A minibinder against bis(5'-nucleosyl)-tetraphosphatase

The surface covered by the binder was a patch of strands, neighboring loops and a short stretch of helix on the asymmetrical bis(5'-nucleosyl)-tetraphosphatase from Proteinivoraceae. It presented several tyrosines, a histidine and lysines among aliphatic and other polar side chains. The binder was a helical protein of 93 residues.

Target sequence: MKYEKSCGAVVYKRVNGEILFLLLKHNNGGHWGLPKGHVEEGEREGETAIREIYEETGIKIAKLYEDFRYEIEYSPIEGVMKKVIYFVAEAEEGEFKNQEEEIEECIWVDFQKALEIATYENTKQLITKAYEFIRSRSVTE

Starting binder sequence: SEEEEALRRILEVKLRRIAEENVYRPNNREILEKLRRLLRRYGATEAAREILQEVLLEVLGEYFIEPRGEAIMEYFNRMMEEYEAERAREEGQ

The two are predicted to dock like this:
Amino acid sequence: MKYEKSCGAVVYKRVNGEILFLLLKHNNGGHWGLPKGHVEEGEREGETAIREIYEETGIKIAKLYEDFRYEIEYSPIEGVMKKVIYFVAEAEEGEFKNQEEEIEECIWVDFQKALEIATYENTKQLITKAYEFIRSRSVTE
Amino acid sequence: SEEEEALRRILEVKLRRIAEENVYRPNNREILEKLRRLLRRYGATEAAREILQEVLLEVLGEYFIEPRGEAIMEYFNRMMEEYEAERAREEGQ
Repeated sequence: MKYEKSCGAVVYKRVNGEILFLLLKHNNGGHWGLPKGHVEEGEREGETAIREIYEETGIKIAKLYEDFRYEIEYSPIEGVMKKVIYFVAEAEEGEFKNQEEEIEECIWVDFQKALEIATYENTKQLITKAYEFIRSRSVTE
Repeated sequence: SEEEEALRRILEVKLRRIAEENVYRPNNREILEKLRRLLRRYGATEAAREILQEVLLEVLGEYFIEPRGEAIMEYFNRMMEEYEAERAREEGQ
């Protein structure tokens, strides 16, 4: 059994109290989704997520919440398992610098718009769970 | 255009049927074979190939989880590259 692992995150920021989510669209008929990429040799999962977010979007992370963990597994052929792990991450201030060879567009959108734009239903479910997580932490004073 | 909208409707029907027939199958072989046939039948122009790609993405989003949908699209994009290269060689003769 070969394993391929990728890590990414639901990236958010607050603007005037409103929660905005980072979505990106891949080039060449690509979907609207979340930043992620393959774990490199010697990397911890959180390091992968932070690195891939920066590489794809230019956004630096102020805080990574590893206590939020969303896993997806899929076996495309016998003997291979693909796993993707998503965390929640709060963005630092900054402008997008998308990786032009791979990423067509990066945007900040509110929750409802994020659900409308995301291509895959499982990504909509992930964003919803992340939104609930983020709001639950806002209650702590 | 009217021709592009008609093509989009045809492809929506065909691609949804392919997805419905294959969502519970463990591999992508049949899906990819059928996509290759659609590309060769309908993909003569760049505009038609773009419509096929757009409709495929919509269908993948409805029927498959992201990792499976990504894998299917990656293979389809390779098919399109191969097809475009084949056409370019034929036109250069």

All structures and outcomes described here were computed from a model, and none was verified by measurement. At the start, the binder met the target through helix 3, helix 4 and the loop between them. Each mutant was made from and compared with the parent sequence, meaning the best design up to that point.

Q53P/L60R, in helix 3, was computed to be strongly unfavorable. Binder Gln53 had hydrogen-bonded to target Asn28 and rested against target Gly29, while binder Leu60 had only grazed target Tyr120. The mutant could not be placed reliably on the target. Proline cannot donate hydrogen bonds and may have distorted the helix, but its effect was not separated from that of the arginine.

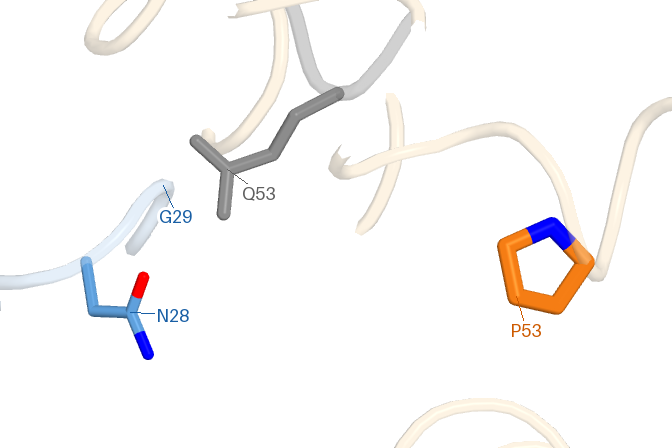
Q53P is overlaid on the parent's pose, with the old side chain in gray, the new one in orange, and target Asn28 and Gly29 in blue. These views use one predicted model apiece and draw its polar contacts as dashes; the text goes by what most predictions agree on, which may be fewer bonds.

The helix 4 substitution A71Y was computed to be favorable. Alanine had made no persistent contact, whereas tyrosine reached target Pro76, and the backbone of binder Pro26 gained a hydrogen bond to target Tyr74. Aromatic rings pack well against proline, which probably helped to extend the interface. This mutant became the parent sequence.

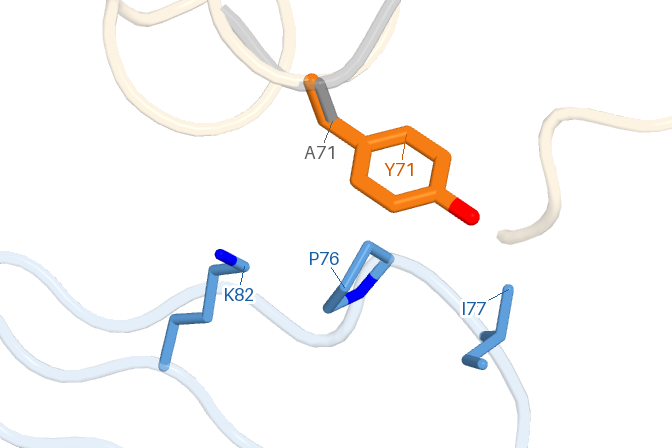
A71Y is shown with target Pro76, Ile77 and Lys82.

For G61M, in helix 3, the computed effect was strongly unfavorable. Glycine had lightly touched target Thr119, Tyr120 and Glu121, and methionine packed against the first two. New hydrogen bonds formed elsewhere, but binder Glu66 lost its salt bridge to target Lys36, and binder Pro26 and Asn28 lost their bonds to target Tyr74. The added bulk seemed to have shifted the binder on the surface.

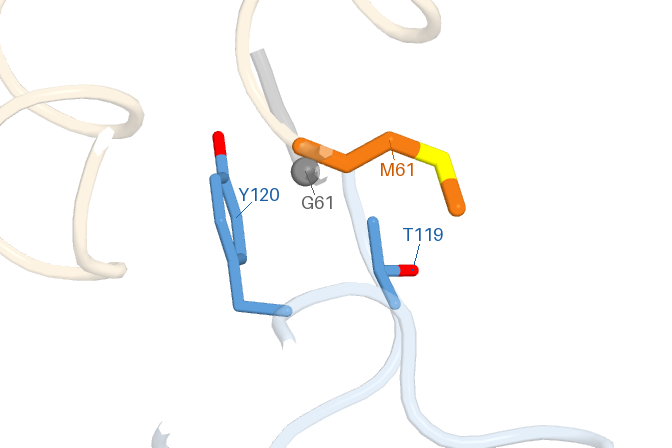
G61M is shown with target Thr119 and Tyr120.

N77I, in helix 4, was computed to be neutral and was not kept. A hydrogen bond to the backbone of target Asn28 gave way to packing against that residue. Binder Met73 replaced binder Gln53 against target Gly29, and binder Pro26 lost its bond to target Tyr74. The new nonpolar contacts may have roughly repaid these losses.

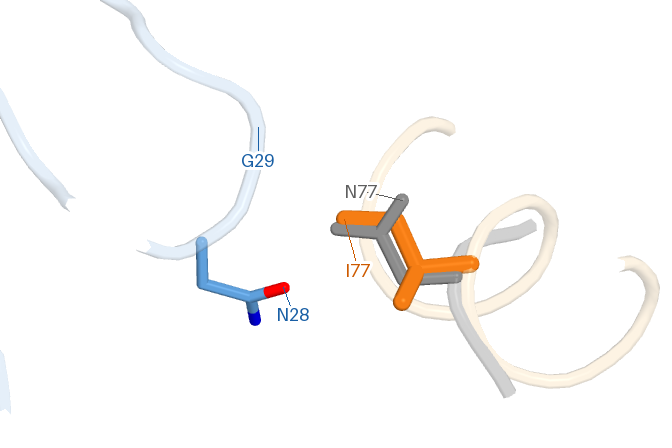
N77I is shown with target Asn28 and Gly29.

The adjacent helix 3 substitutions L60M/G61R were computed to be highly unfavorable. Both original residues had lain lightly against the target around its Tyr120, and the mutant had no dependable modelled position. As with G61M, crowding at binder position 61 was a plausible cause, although the methionine at 60 could have contributed.

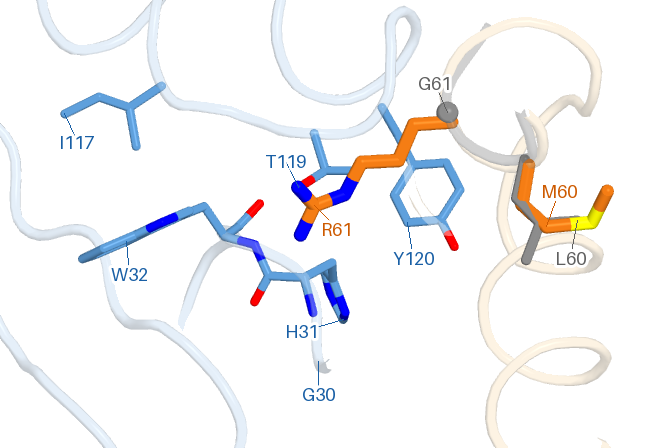
L60M/G61R is overlaid on the parent's pose near target His31, Trp32, Thr119 and Tyr120.

P26G/E66M, in a loop and helix 4, was computed to be very unfavorable. Binder Glu66 had hydrogen-bonded to target His31 and Tyr86, paired with target Lys36, packed against target Tyr120 and bonded through its backbone to target Asn122. Methionine lacks the charge and hydrogen-bonding strength for this polar site, which may explain why no trustworthy complex emerged. Glycine may also have loosened the binder loop that bonded to target Tyr74.

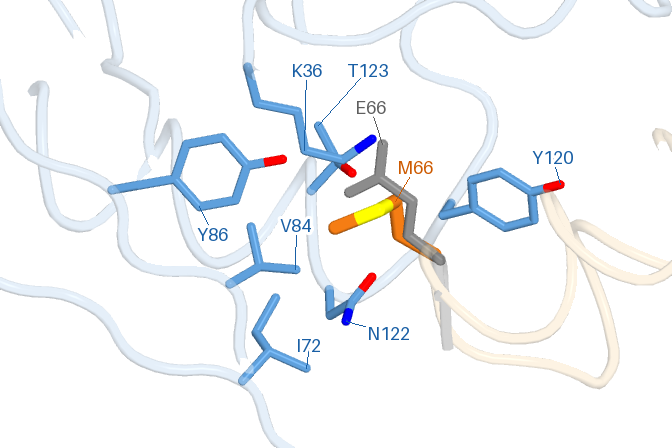
E66M is shown with target Lys36, Tyr86, Tyr120 and Asn122.

E21R/E62K, in helices 1 and 3, was computed to be favorable, and both substitutions were carried forward. Neither glutamate had held a lasting contact. Binder Arg21 held none either, and binder Lys62 only brushed target Glu121. Replacing a negative charge with a positive one near that carboxylate may have helped, but the contacts did not establish a cause.

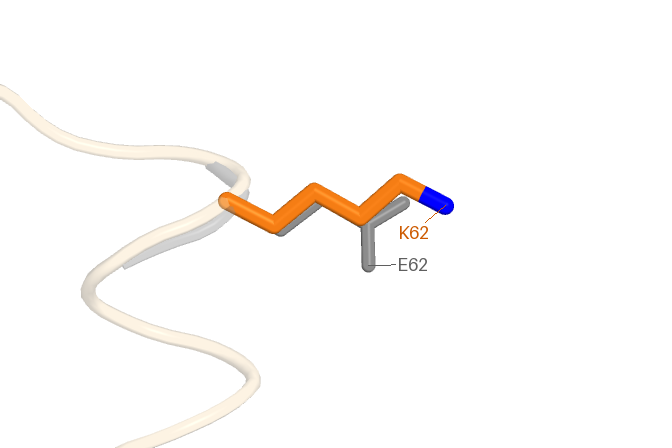
E62K is shown with no target residue near enough to be drawn.

In helix 4, E66H/Y71R was computed to be strongly unfavorable, leaving the binder's placement uncertain. It removed both the carboxylate that engaged target His31, Lys36 and Tyr86 and the ring that lay on target Pro76. A mostly uncharged histidine would be a poor partner for lysine, though either substitution could have done the damage.

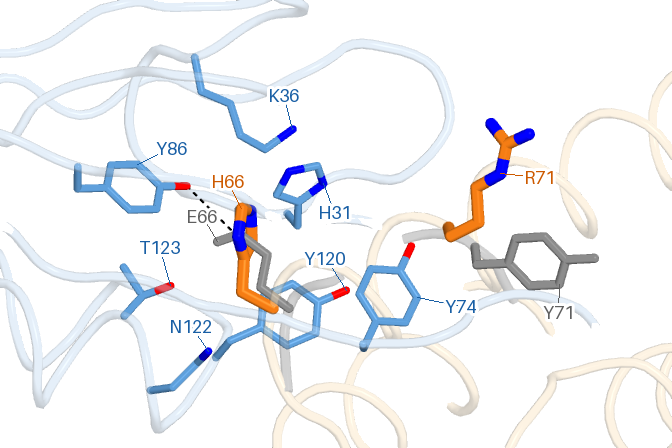
E66H/Y71R is shown with target His31, Lys36, Tyr74 and Tyr86.

A large unfavorable effect was computed for F64R/E66D/Y71A. In the parent, the binder's loop residue Phe64 had skimmed target Tyr120 and Asn122, but the mutant gave no reliable pose for comparison. Aspartate kept the charge of binder Glu66, perhaps without the reach its partners required, and alanine undid the favorable A71Y. The share of each remained unknown.

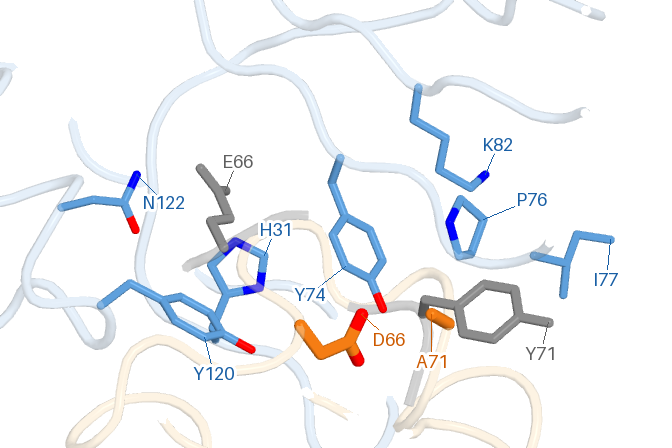
E66D/Y71A is overlaid on the parent's pose near target His31, Tyr74, Pro76 and Asn122.

Q53H/G61T/P67V, spanning helices 3 and 4, was computed to be highly unfavorable and yielded no convincing complex. In the parent, binder Gln53 bonded to target Asn28, binder Gly61 now shared a backbone hydrogen bond with target Glu121, and binder Pro67 sat against target Ile72 and Tyr74. A branched threonine might have obstructed that close backbone approach, although the other substitutions also altered contact residues.

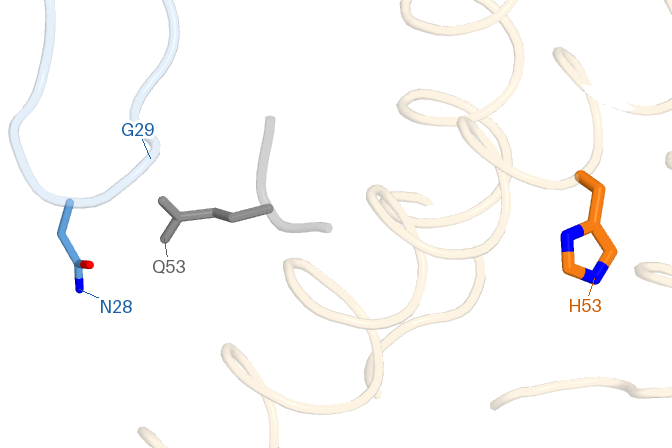
Q53H is overlaid on the parent's pose beside target Asn28 and Gly29.

Q53N made little computed difference, and the parent sequence was retained. The shorter amide bonded to the backbone of target Gly29 in place of target Asn28, and binder Asn77 also lost its bond to target Asn28. This part of the interface apparently accepted more than one polar arrangement.

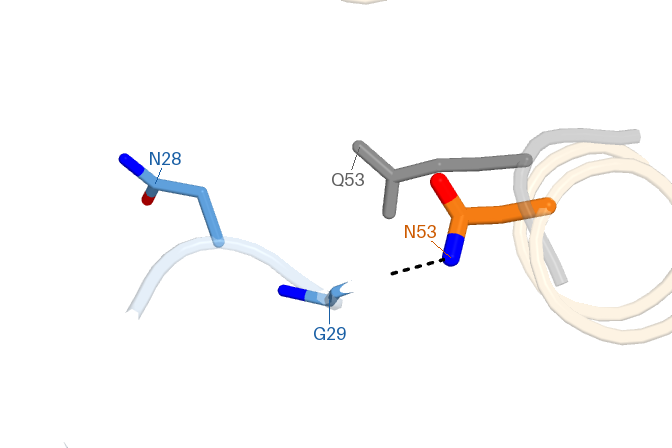
Q53N is shown with target Asn28 and Gly29.

Y24S/Q53N/I65T was computed to be favorable and became the parent sequence. Binder position 24, in a loop, had no regular contact before or after, and binder Asn53 again bonded to target Gly29. In the loop before helix 4, binder Thr65 kept isoleucine's contact with target Asn122 and added target Ile72, while binder Tyr71 gained packing against target Tyr74. Since Q53N alone had been neutral, the gain probably involved one or both loop substitutions.

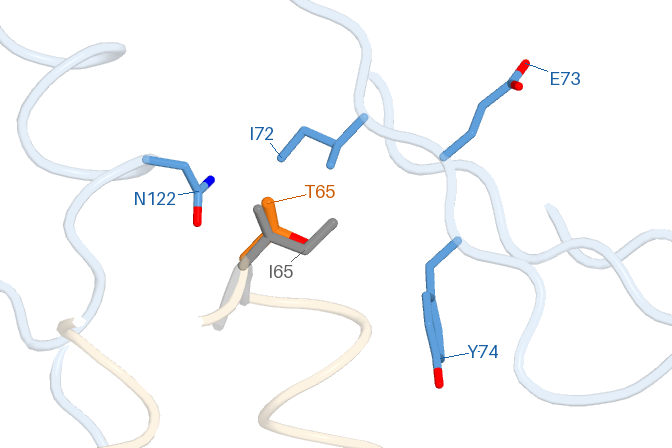
I65T is shown with target Ile72, Glu73, Tyr74 and Asn122.

The computed effect of I51L, in helix 3, was neutral, and it was not adopted. Neither of these similar nonpolar side chains engaged the target in a sustained way.

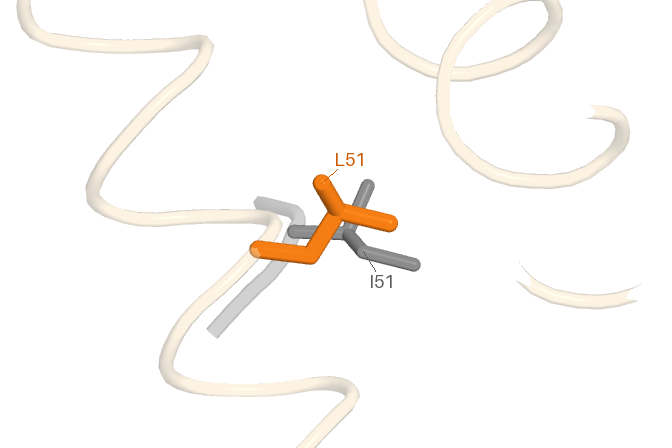
I51L is shown with no target residue within drawing distance.

E50R/R68L, in helices 3 and 4, was computed to be unfavorable. Binder position 50 made no stable contact in either form. Binder Arg68 had both packed against and hydrogen-bonded to target Tyr74, and leucine preserved only the packing. Binder Pro26 also lost its bond to that tyrosine, and binder Tyr71 its contact with target Lys82. A new bond from binder Asn28 to the backbone of target Pro76 apparently did not compensate.

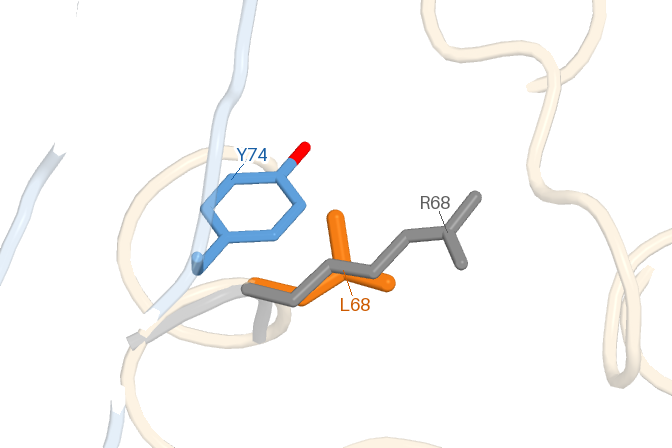
R68L is shown with target Tyr74.

For L57V/R68L, the computed outcome was strongly unfavorable. In helix 3, binder Leu57 had covered target Gly30 and His31, but the shorter valine reached only the histidine. The contact changes of the preceding mutant recurred, and binder Tyr71 also left target Tyr74, although binder Leu60 settled against target Tyr120. The larger penalty suggested that leucine's reach at 57 mattered, but L57V was not tested alone.

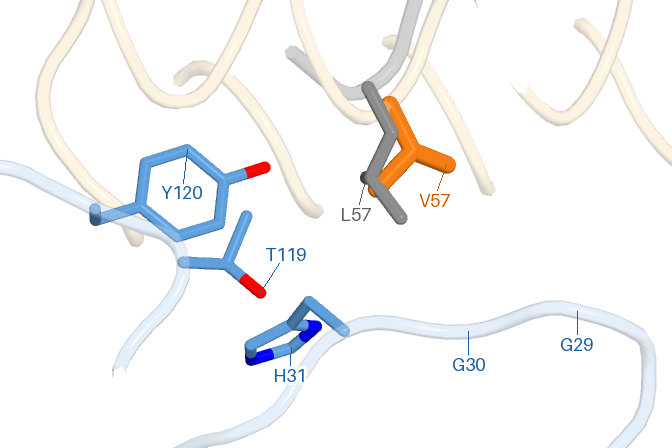
L57V is shown with target Gly30, His31, Thr119 and Tyr120.

N53R/F64L was computed to be unfavorable. Binder Arg53 bonded to the backbone of target Asn28 instead of Gly29, while binder Leu64, like phenylalanine, scarcely met target Tyr120 and Asn122. Binder Glu66 gained packing against target His31, and binder Pro26 lost its bond to target Tyr74. The neutral N77I had lost that bond too, so the contacts did not clearly explain the result.

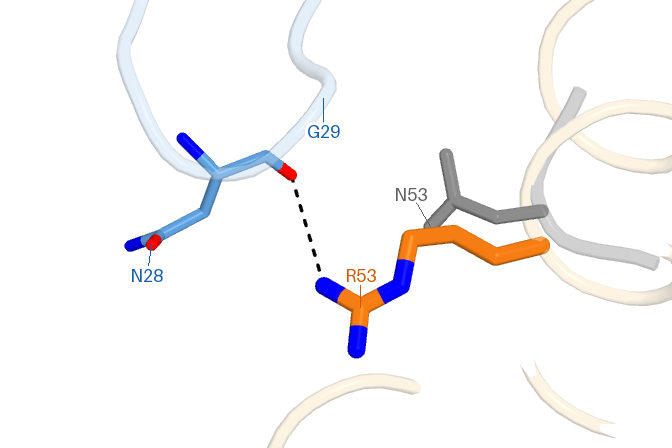
N53R is shown with target Asn28 and Gly29.

The best design was therefore E21R/Y24S/Q53N/E62K/I65T/A71Y. It was computed to be far more favorable than the starting binder, and its interface was predicted with confidence.

Final binder sequence: SEEEEALRRILEVKLRRIAERNVSRPNNREILEKLRRLLRRYGATEAAREILNEVLLEVLGKYFTEPRGEYIMEYFNRMMEEYEAERAREEGQ

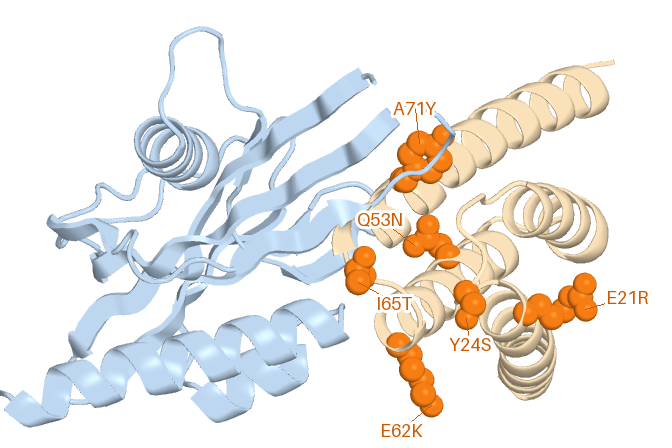
The final complex is shown with the target in pale blue, the binder in pale orange, and side chains that differ from the start as orange spheres.

The predictions favored a binder with glutamate at position 66, facing target His31, Lys36 and Tyr86, and binder Glu70 supplied another salt bridge to the same lysine. Beside this polar center, they favored enclosing target Tyr74 with both packing and hydrogen bonds, provided by binder Pro26, Asn28, Pro67 and Arg68. A tyrosine at binder position 71, reaching target Pro76, was the only gain traced to a single substitution. The preferred binder also had leucine at 57 over target Gly30 and His31, glycine at 61 against the target backbone, and either amide side chain at 53. Its Lys62 and Thr65 were supported only in combination with other changes.

The predictions argued most directly against added bulk at binder position 61. On the evidence of combined substitutions, they also disfavored replacing binder Glu66, even with aspartate, putting proline into helix 3, shortening binder Leu57, or exchanging binder Arg68 for a side chain that could pack but not hydrogen-bond.